The target is a thioesterase domain-containing protein from Mycenaceae.

Target sequence: MISRATAAMDAFHRSLPDAPFHDFKQIQGNLPAEEKRLNANILGFFLTGRGGPSKVTEPFGFAIGEKLKIVEMNVWERAGGGDVDSQLVVEVEITADMCNVFGAMNGACYAYLLDSLTISSMVMLGRIKGFDGTGLSQSMNIYWHHAALLGETIRVTTRSVFAGNRERLASCEIREKASGRLVSTGTHSFLHAGRATKL

Starting antibody Fv: VH: QVQLVQSGAEVKKPGSSVKVSCKASGGSTNNIVYSWVRQAPGQGLEYLGWIDTDDGETKYNEKFKGRVTITADKSTSTAYMELSSLRSEDTAVYYCARTLKLKFGFYLSQYWGQGTMVTVSS VL: DVVMTQSPLSLPVTLGQPASISCRSSQSLVDEYGDTYLYWFQQRPGQSPRRLIYKVSFRDSGVPDRFSGSGSGTDFTLKISRVEAEDVGVYYCMQSLQDPYTFGQGTKLEIK

The two are predicted to dock like this:
């Protein structure tokens, strides 16, 4: 069942043009092909503003957003049955504009990736379950385990963890692609900013 | 852990009706589809129909048009299949299956009941 | 109705050896977006059916990785890389692109 608000959200998502940074047919995972296309387009719009009603021509992190490669989109059933979680896998080569002066990926770049990609995984879940997966950040926790260096490729995996009425929790794991070395882990708590109350 | 328990075996006369129940325990109460499948002795599987428990929509195999009714009671997590105007050819094991239905044709987990033998004989 | 045709209908296999089951549909099972609505079920002796594979190649939870599905369009294959004693039973393909959903005739897998 789709509410009127969810139907309007679906219509907006379908109005977005195909994302230029990835051919959705190459995206792996069990998500339906049309959902892969739509979620790639949604992420592309939020990271770059291209093809949609953007107020900003080059938003924060624009050049990084253009370089992201979506690798995989999944929805998996939780143990015990009855409910599902989403997973998004993205790769990016670390370039100088992502680094501090020492050639390691800047701490702020981790927050950028965690913010955008954990929300993207929740939007994926929201589309297939029939809720608005967006929200406003409440908190982020980021733990660094190893540096990620200029020229390395990282693999960012995000998963939905919890979706309540308005509460959203997602997780993030970053590994160096070639070695599998764990670079960073984190969580993102955010709240859906609906119009539930008039104050 | 989701479990489906079906009602017991039934022996029926031609021309009568049978109603088989399928009670689910555990799992989600939303986004659930119940499907009914039968298997005549020594034969393959045959699809009867389904019910979407969120909006009550049903679909039936046209082979059984007018004879099959599928209902569900969401408050008791129980689905029902009623087959009327029984014939000897309707002798079969009747299975219910519960599927998590997500949008856009995305059907995940599927659980099956133990089956209910319905024997139609004079 | 979409007709689903399996071969072979009987498949005796030696333990530890591979097994392969074919399924052909009377029409394409691919929708306008590129998804393919082909499924594989297993029914062990005396038990209810169990879904093994959805959308051609995705294993359901708890299904061993010795089971794999492949194919496209109208021709599909279920493979078991090394048959174990617990794999005895009847295997069915099914389509869900068109109502009514339809099953193949079944393939009985037996240990020689």
């Amino acid at each position: 069942m789709i509410s009127r608000a969810t139907a309007a959200m679906d219509a907006f998502h379908r109005s977005l043009p195909d994302a230029p940074f990835h051919d959705f047919k190459q995206i792996q995972g069990n998500l339906p092909a049309e959902e892969k296309r739509l979620n790639a387009n949604i992420l592309g719009f939020f990271l770059t503003g291209r093809g949609g009603p953007s107020k900003v021509t080059e938003p924060f992190g624009f050049a990084i957003g253009e370089k992201l490669k979506i690798v995989e989109m999944n929805v998996w059933e939780r143990a015990g049955g009855g409910d599902v979680d989403s997973q998004l896998v993205v790769e990016v080569e670390i370039t100088a504009d992502m680094c501090n002066v020492f050639g390691a990926m800047n701490g702020a770049c981790y927050a950028y990736l965690l913010d955008s990609l954990t929300i993207s995984s929740m939007v994926m879940l929201g589309r297939i379950k029939g809720f608005d997966g967006t929200g406003l950040s409440q908190s982020m926790n980021i733990y660094w385990h190893h540096a990620a260096l200029l020229g390395e490729t990282i693999r960012v995996t995000t998963r939905s963890v919890f979706a309540g009425n308005r509460e959203r929790l997602a997780s993030c794991e970053i590994r160096e692609k070639a070695s599998g070395r764990l670079v960073s882990t984190g969580t993102h708590s955010f709240l859906h900013a609906g119009r539930a109350t008039k104050l | 852990q989701v479990q489906l328990v079906q009602s017991g075996a039934e022996v029926k006369k031609p021309g009568s009706s049978v109603k088989v129940s399928c009670k689910a325990s555990g799992g989600s109460t939303n986004n659930i589809v119940y499907s009914w499948v039968r298997q005549a002795p020594g034969q393959g599987l045959e699809y009867l129909g389904w019910i979407d428990t969120d909006d009550g929509e049903t679909k039936y195999n046209e082979k059984f048009k007018g004879r099959v009714t599928i209902t569900a009671d969401k408050s008791t997590s129980t689905a029902y299949m009623e087959l009327s105007s029984l014939r000897s050819e309707d002798t079969a094991v009747y299975y219910c299956a519960r599927t998590l239905k997500l949008k856009f044709g995305f059907y995940l987990s599927q659980y099956w009941g133990q089956g209910t033998m319905v024997t139609v004989s004079s | 109705d979409v007709v689903m045709t399996q071969s072979p209908l009987s498949l005796p296999v030696t333990l530890g050896q591979p097994a392969s089951i074919s399924c052909r549909s009377s029409q394409s099972l691919v929708d306008e977006y590129g998804d393919t609505y082909l499924y594989w079920f297993q029914q062990r002796p005396g038990q209810s059916p169990r879904r093994l594979i959805y959308k051609v190649s995705f294993r359901d939870s708890g299904v061993p990785d010795r089971f794999s599905g492949s194919g496209s369009g109208t021709d599909f294959t279920l493979k078991i890389s090394r048959v174990e004693a617990e794999d005895v039973g009847v295997y069915y393909c099914m389509q869900s692109l068109q109502d009514p959903y339809t099953f193949g005739q079944g393939t009985k897998l037996e240990i020689k």

All structures and outcomes here are computed, not measured, with effects on binding inferred from how the predicted interfaces score.

## Step 1: heavy S109E

Heavy S109E, in CDR-H3 (numbering is sequential along each chain), is far inferior to the starting design by the score. Heavy Ser109 packs against and hydrogen-bonds to Glu77, on a strand of the target. With glutamate there, the complex cannot be modelled reliably. A likely reason is that a hydrogen-bond donor gives way to an acid facing another acid. The starting design remains the incumbent.

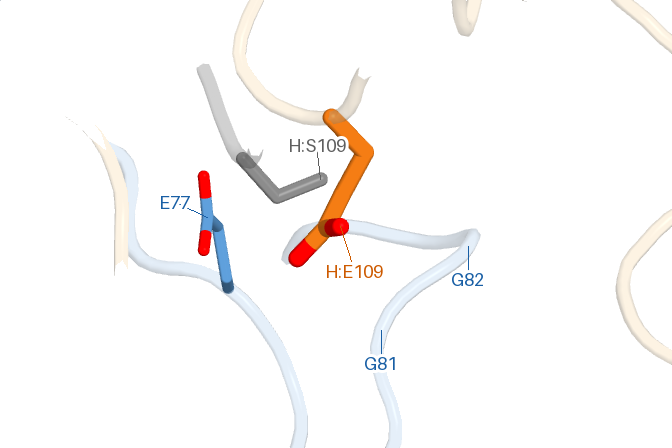
Heavy S109E beside target Glu77, Gly81 and Gly82, with the old side chain in gray, the new one in orange and target residues in blue. Each close-up shows one of several predicted models, with close polar atoms joined by dashes; the discussion ignores those that don't recur across predictions.

## Step 2: heavy K103L

Heavy K103L, also in CDR-H3, is superior by the score and becomes the incumbent. The lysine hydrogen-bonds to the backbone of target Met1 and lies against target Ile2, Ile128 and Gly130. Leucine gives up Met1 and Gly130 but keeps both isoleucines and the main-chain hydrogen bond with Ile128, while heavy Phe104 gains contact with target Asp10. A nonpolar side chain probably suits the isoleucines better than a charged one.

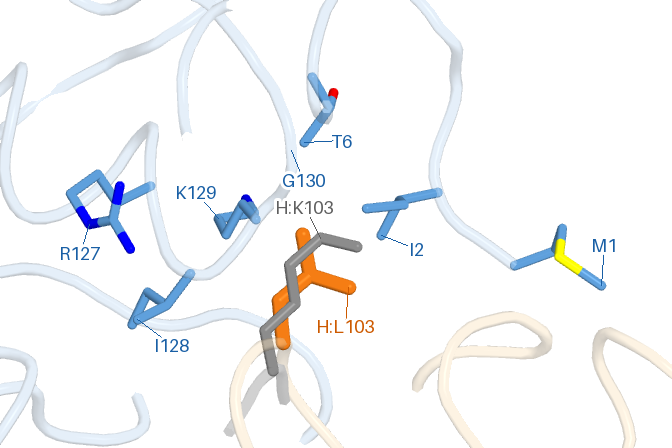
Heavy K103L among target Met1, Ile2, Ile128 and Gly130.

## Step 3: heavy Q110E

With heavy Q110E in CDR-H3, the design is far inferior by the score, and the incumbent stands. The glutamine has no consistent contact with the target, yet the variant yields no dependable binding pose. The contacts do not explain this.

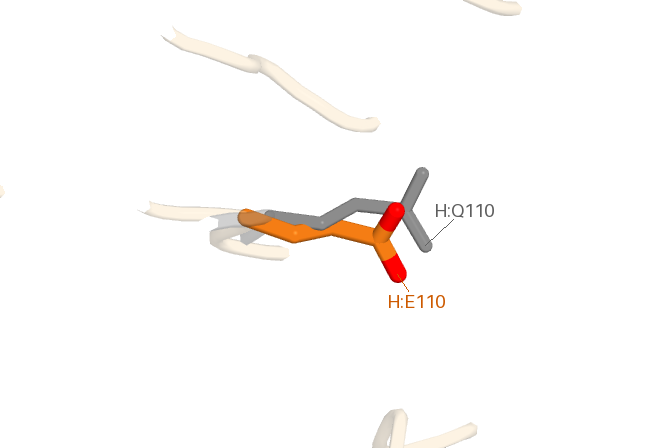
Heavy Q110E, with no target residue close enough to be drawn.

## Step 4: heavy T53P

The CDR-H2 substitution heavy T53P is superior by the score and is carried forward. Neither threonine nor proline steadily touches the target, and the only change at the interface is that heavy Ser28 leaves target Gly82. Proline restricts the backbone, so it may favor a useful loop shape, although the contacts give no direct account of the gain.

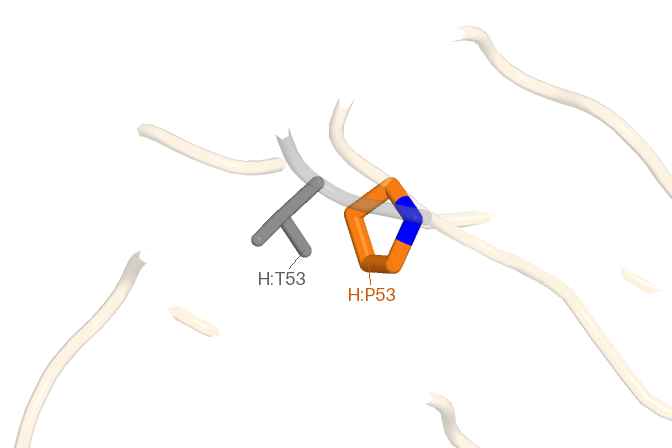
Heavy T53P, with no target residue within drawing range.

## Step 5: heavy I32Y

Heavy I32Y, in CDR-H1, proves superior by the score and joins the incumbent. The position has no persistent target contact before or after the substitution. Any benefit is presumably indirect, perhaps through the way the larger aromatic side chain sits among the antibody's own loops.

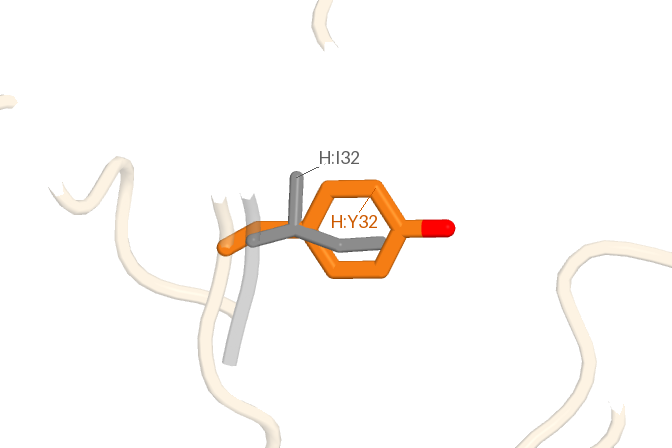
Heavy I32Y, with no target residue near enough to appear.

## Step 6: heavy T29S

Heavy T29S, in CDR-H1, is level with the incumbent by the score and is not kept. Neither residue engages the target consistently. Removing a methyl group while retaining the hydroxyl is a small change, and it appears to matter little here.

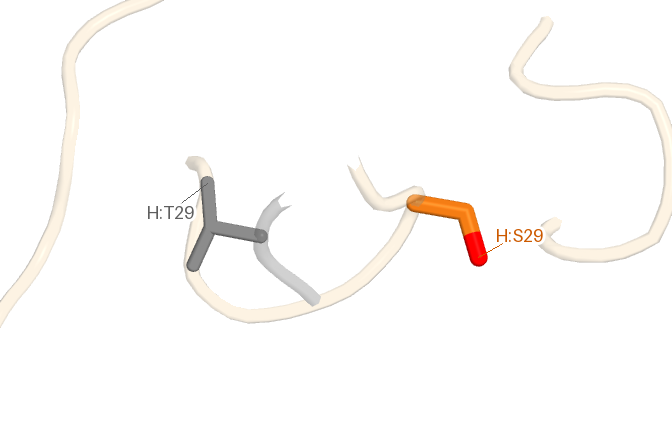
Heavy T29S, with the old binder laid onto the new pose and no target residue close enough to draw.

## Step 7: heavy L108Y

By the score, heavy L108Y in CDR-H3 is far inferior, so leucine stays. In the incumbent, this leucine only grazes target Asn30, Val75, Trp76, Glu77 and Val84. The tyrosine variant has no trustworthy placement on the target. Light contact need not mean spare room: the surrounding residues may leave too little space for a long, rigid side chain with a polar tip.

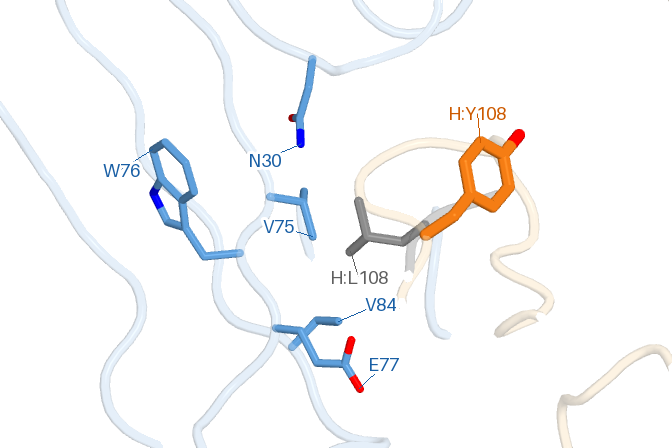
Heavy L108Y, laid onto the earlier design's pose, near target Asn30, Val75, Trp76, Glu77 and Val84.

## Step 8: heavy Q110E/light D99F

The pair heavy Q110E/light D99F, in CDR-H3 and CDR-L3, is superior by the score, and both substitutions enter the incumbent. Neither position holds a steady target contact in either design, but heavy Leu100 now rests against target Glu77, which suggests a shift in CDR-H3.

Heavy Q110E alone is far inferior in step 3. Here the loss of light Asp99 offsets the added negative charge, which may matter. However, the incumbent has since acquired heavy T53P/I32Y, and light D99F is not tested alone, so neither member of the pair can take the credit.

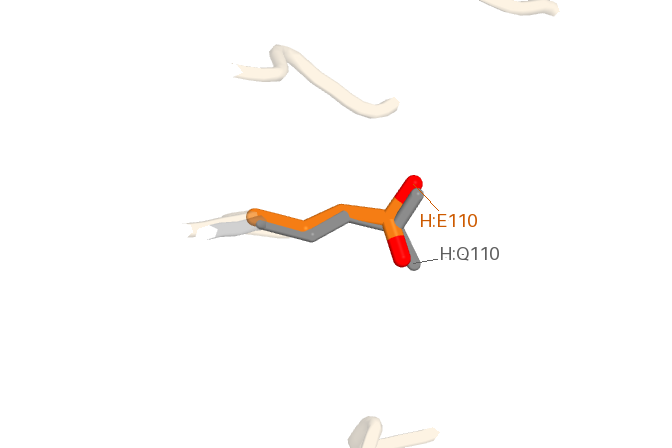
Heavy Q110E, one substitution of the pair, with no target residue in drawing range.

## Step 9: heavy S109L

Heavy S109L comes out far inferior by the score and is dropped. Serine donates a hydrogen bond to target Glu77, whereas leucine lies against target Glu77, Gly82, Asp83 and Val84. New hydrogen bonds link heavy Tyr32 to the backbone of target Gly82, and heavy Tyr111 and light Ser61 to target Glu77, while heavy Leu100 loses that glutamate. The bulkier residue seems to force a rearrangement that the added contacts do not repay.

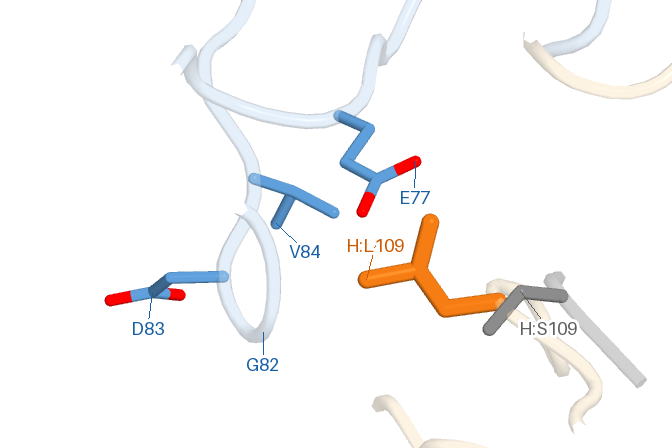
Heavy S109L with target Glu77, Gly82, Asp83 and Val84.

## Step 10: light F58L

Light F58L, in CDR-L2, leaves the score essentially unchanged, and the incumbent is retained. Phenylalanine covers Gly29 and Asn30 in a target loop, while leucine reaches only Asn30. The aromatic ring and its contact with the glycine appear to contribute little.

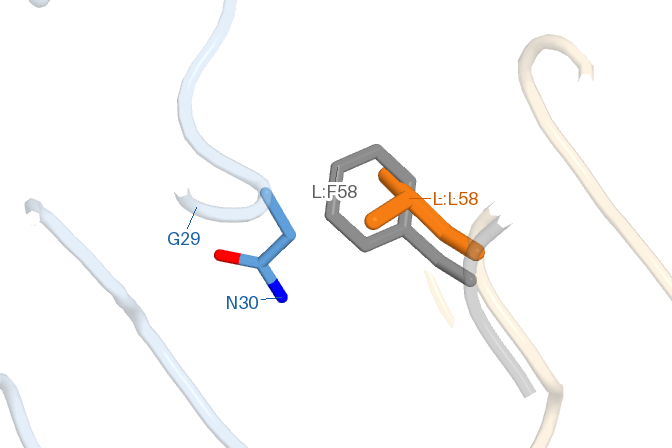
Light F58L next to target Gly29 and Asn30.

## Step 11: heavy F106M/L108F

The double CDR-H3 substitution heavy F106M/L108F is inferior by the score, by a wide margin, and neither change is kept. Heavy Phe106 nestles among target Asn30, Leu31, Pro32, Val75 and Ile128, and methionine retains all but Asn30. At heavy 108, leucine touches target Val75, while phenylalanine also reaches target Glu77 and Val84. The backbone of heavy Ser109 gains a hydrogen bond to that same glutamate.

The cost could come from losing the flat ring at heavy 106, from crowding at heavy 108, or from both. Crowding would agree with step 7, but this variant cannot separate the two.

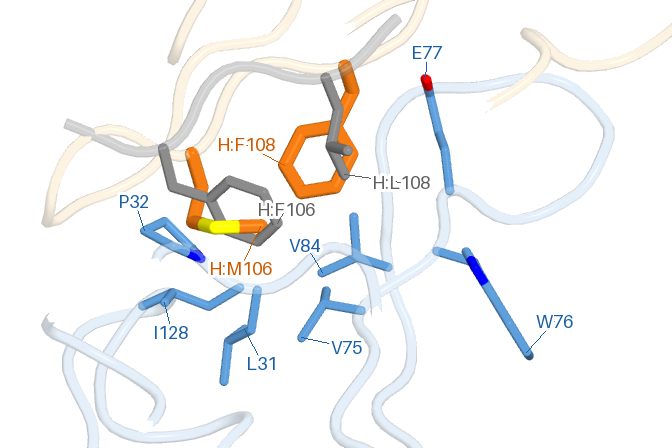
Heavy F106M/L108F among target Leu31, Pro32, Val75, Glu77, Val84 and Ile128.

## Step 12: heavy F104Y/light F58H

Heavy F104Y/light F58H, in CDR-H3 and CDR-L2, scores on a par with the incumbent and is not adopted. Tyrosine at heavy 104 meets the same helical target residues as phenylalanine: Asp10, Glu35 and Arg127. Its hydroxyl adds no hydrogen bond despite these charged neighbors. Histidine at light 58 keeps target Asn30 and loses target Gly29. Both substitutions seem tolerated, at least together.

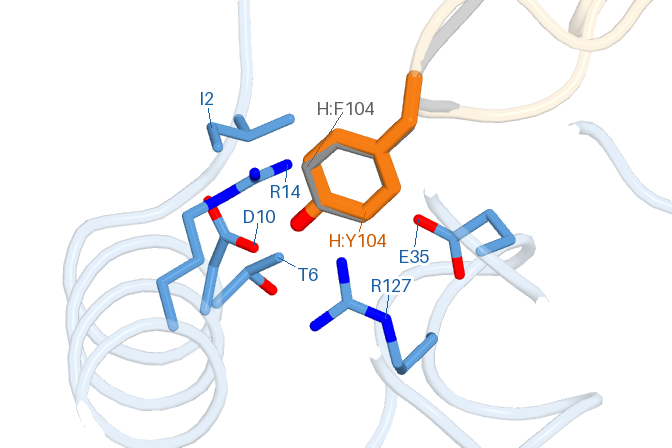
Heavy F104Y with nearby target residues including Asp10, Glu35 and Arg127.

## Step 13: heavy S109H

Heavy S109H gives a design far inferior by the score, and serine stays. Histidine preserves a hydrogen bond to target Glu77 and also packs against it, but heavy Leu100 loses its contact with that residue, as in step 9. The hydrogen bond alone is evidently not enough. Glutamate, leucine and histidine differ in chemistry yet are all larger than serine, so limited space is the simplest shared explanation.

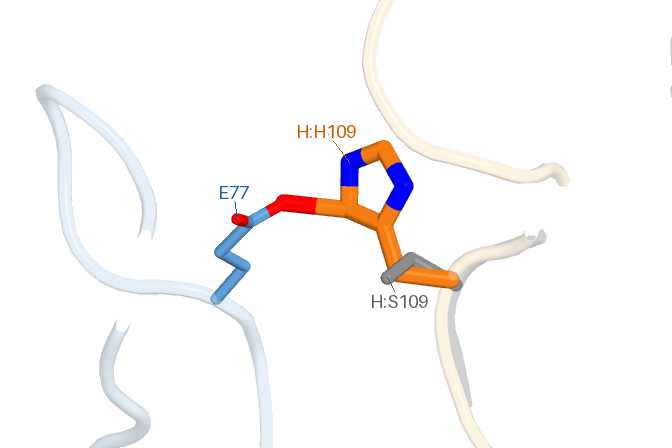
Heavy S109H beside target Glu77.

## Step 14: light G34M/Y54R

Light G34M/Y54R, in CDR-L1 and the framework, is far inferior by the score and is set aside. Light Gly34 brushes target Ala33, whereas methionine makes no lasting contact. Light Tyr54 packs against and hydrogen-bonds to target Asn30, which arginine scarcely reaches. Losing that interaction is a plausible cause, but replacing a glycine may also strain CDR-L1, and neither effect is isolated.

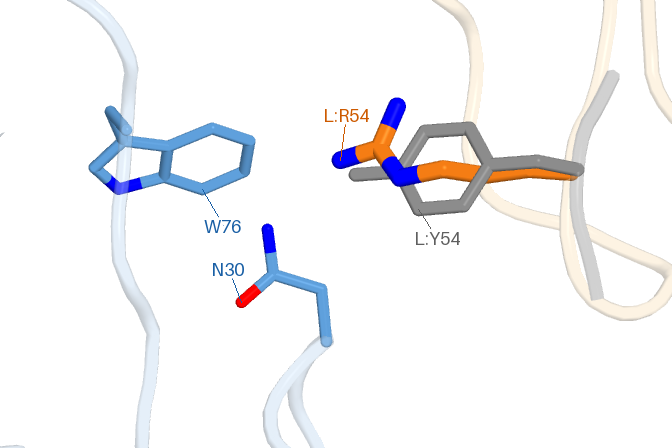
Light Y54R with target Asn30 and Trp76.

## Step 15: light F58H

On its own, light F58H is about equal to the incumbent by the score, so phenylalanine remains. Histidine again holds target Asn30 and lets go of target Gly29. Together with steps 10 and 12, this suggests that the position accepts aromatic, aliphatic or polar side chains.

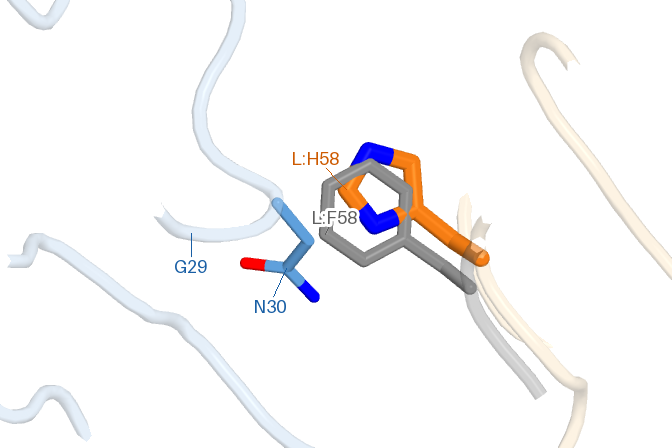
Light F58H next to target Gly29 and Asn30.

## Step 16: light Y33D

Light Y33D, in CDR-L1, makes no appreciable difference to the score and is not carried forward. Tyrosine leans on Glu34 in a target helix, and aspartate replaces that packing with a negative charge close to the glutamate. The contacts would suggest a penalty and do not explain its absence. Exposure to solvent may soften the repulsion.

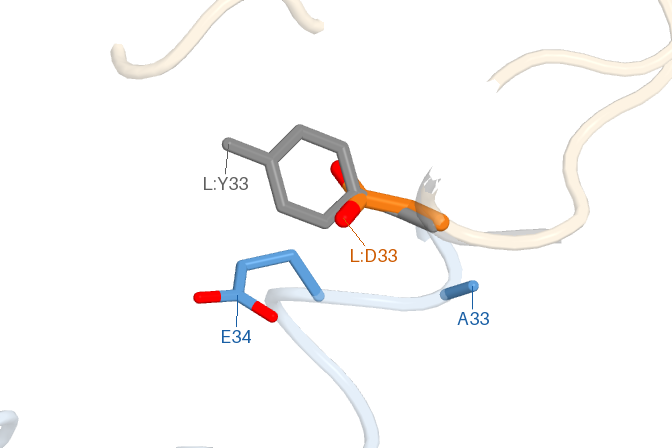
Light Y33D near target Ala33 and Glu34.

## The final design

The best design of the series is the incumbent from step 8, carrying heavy I32Y/T53P/K103L/Q110E and light D99F. It is far superior to the starting design by the score, and its interface is predicted with confidence.

Final sequence: VH: QVQLVQSGAEVKKPGSSVKVSCKASGGSTNNYVYSWVRQAPGQGLEYLGWIDPDDGETKYNEKFKGRVTITADKSTSTAYMELSSLRSEDTAVYYCARTLKLLFGFYLSEYWGQGTMVTVSS VL: DVVMTQSPLSLPVTLGQPASISCRSSQSLVDEYGDTYLYWFQQRPGQSPRRLIYKVSFRDSGVPDRFSGSGSGTDFTLKISRVEAEDVGVYYCMQSLQFPYTFGQGTKLEIK

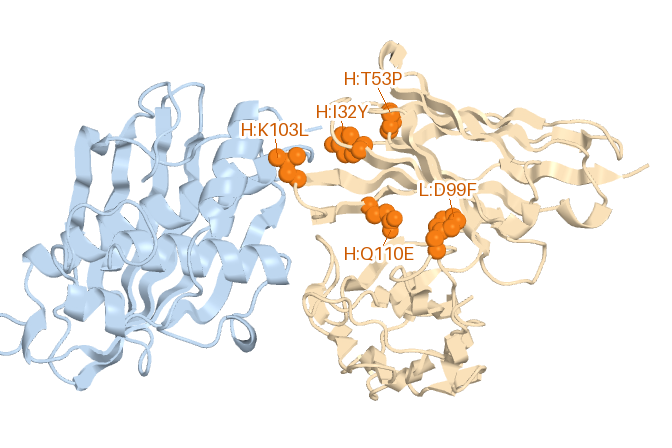
The whole final complex, with the target in pale blue, the binder in pale orange and the side chains that differ from the start as orange spheres.

## What the predictions favor

The predictions favor a largely hydrophobic CDR-H3 as the core of the interface. Heavy Leu102, Leu103, Phe106 and Leu108 together cover target Ile2, Leu31, Pro32, Val75, Val84 and Ile128, with leucine preferred over lysine at heavy 103. An aromatic ring at heavy 104 lies among target Asp10, Glu35 and Arg127. Target Glu77 is best met by a small hydrogen-bond donor, heavy Ser109, with heavy Leu100 alongside.

The light chain holds the target stretch from Gly29 to Glu34, with hydrogen bonds from light Tyr54 to target Asn30 and from light Asp35 to the backbone of target Ala33. Light 33 and 58 tolerate the replacements tried. Outside direct contact, the predictions favor heavy Tyr32, heavy Pro53, and heavy Glu110 paired with light Phe99.

For predicted binding, the changes to avoid are larger residues at heavy 109, tyrosine at heavy 108, and the combinations heavy F106M/L108F and light G34M/Y54R. Heavy Q110E without its partner also warrants caution. Around the target strand from Val75 to Glu77, the models prefer compact side chains even where larger ones make more contacts.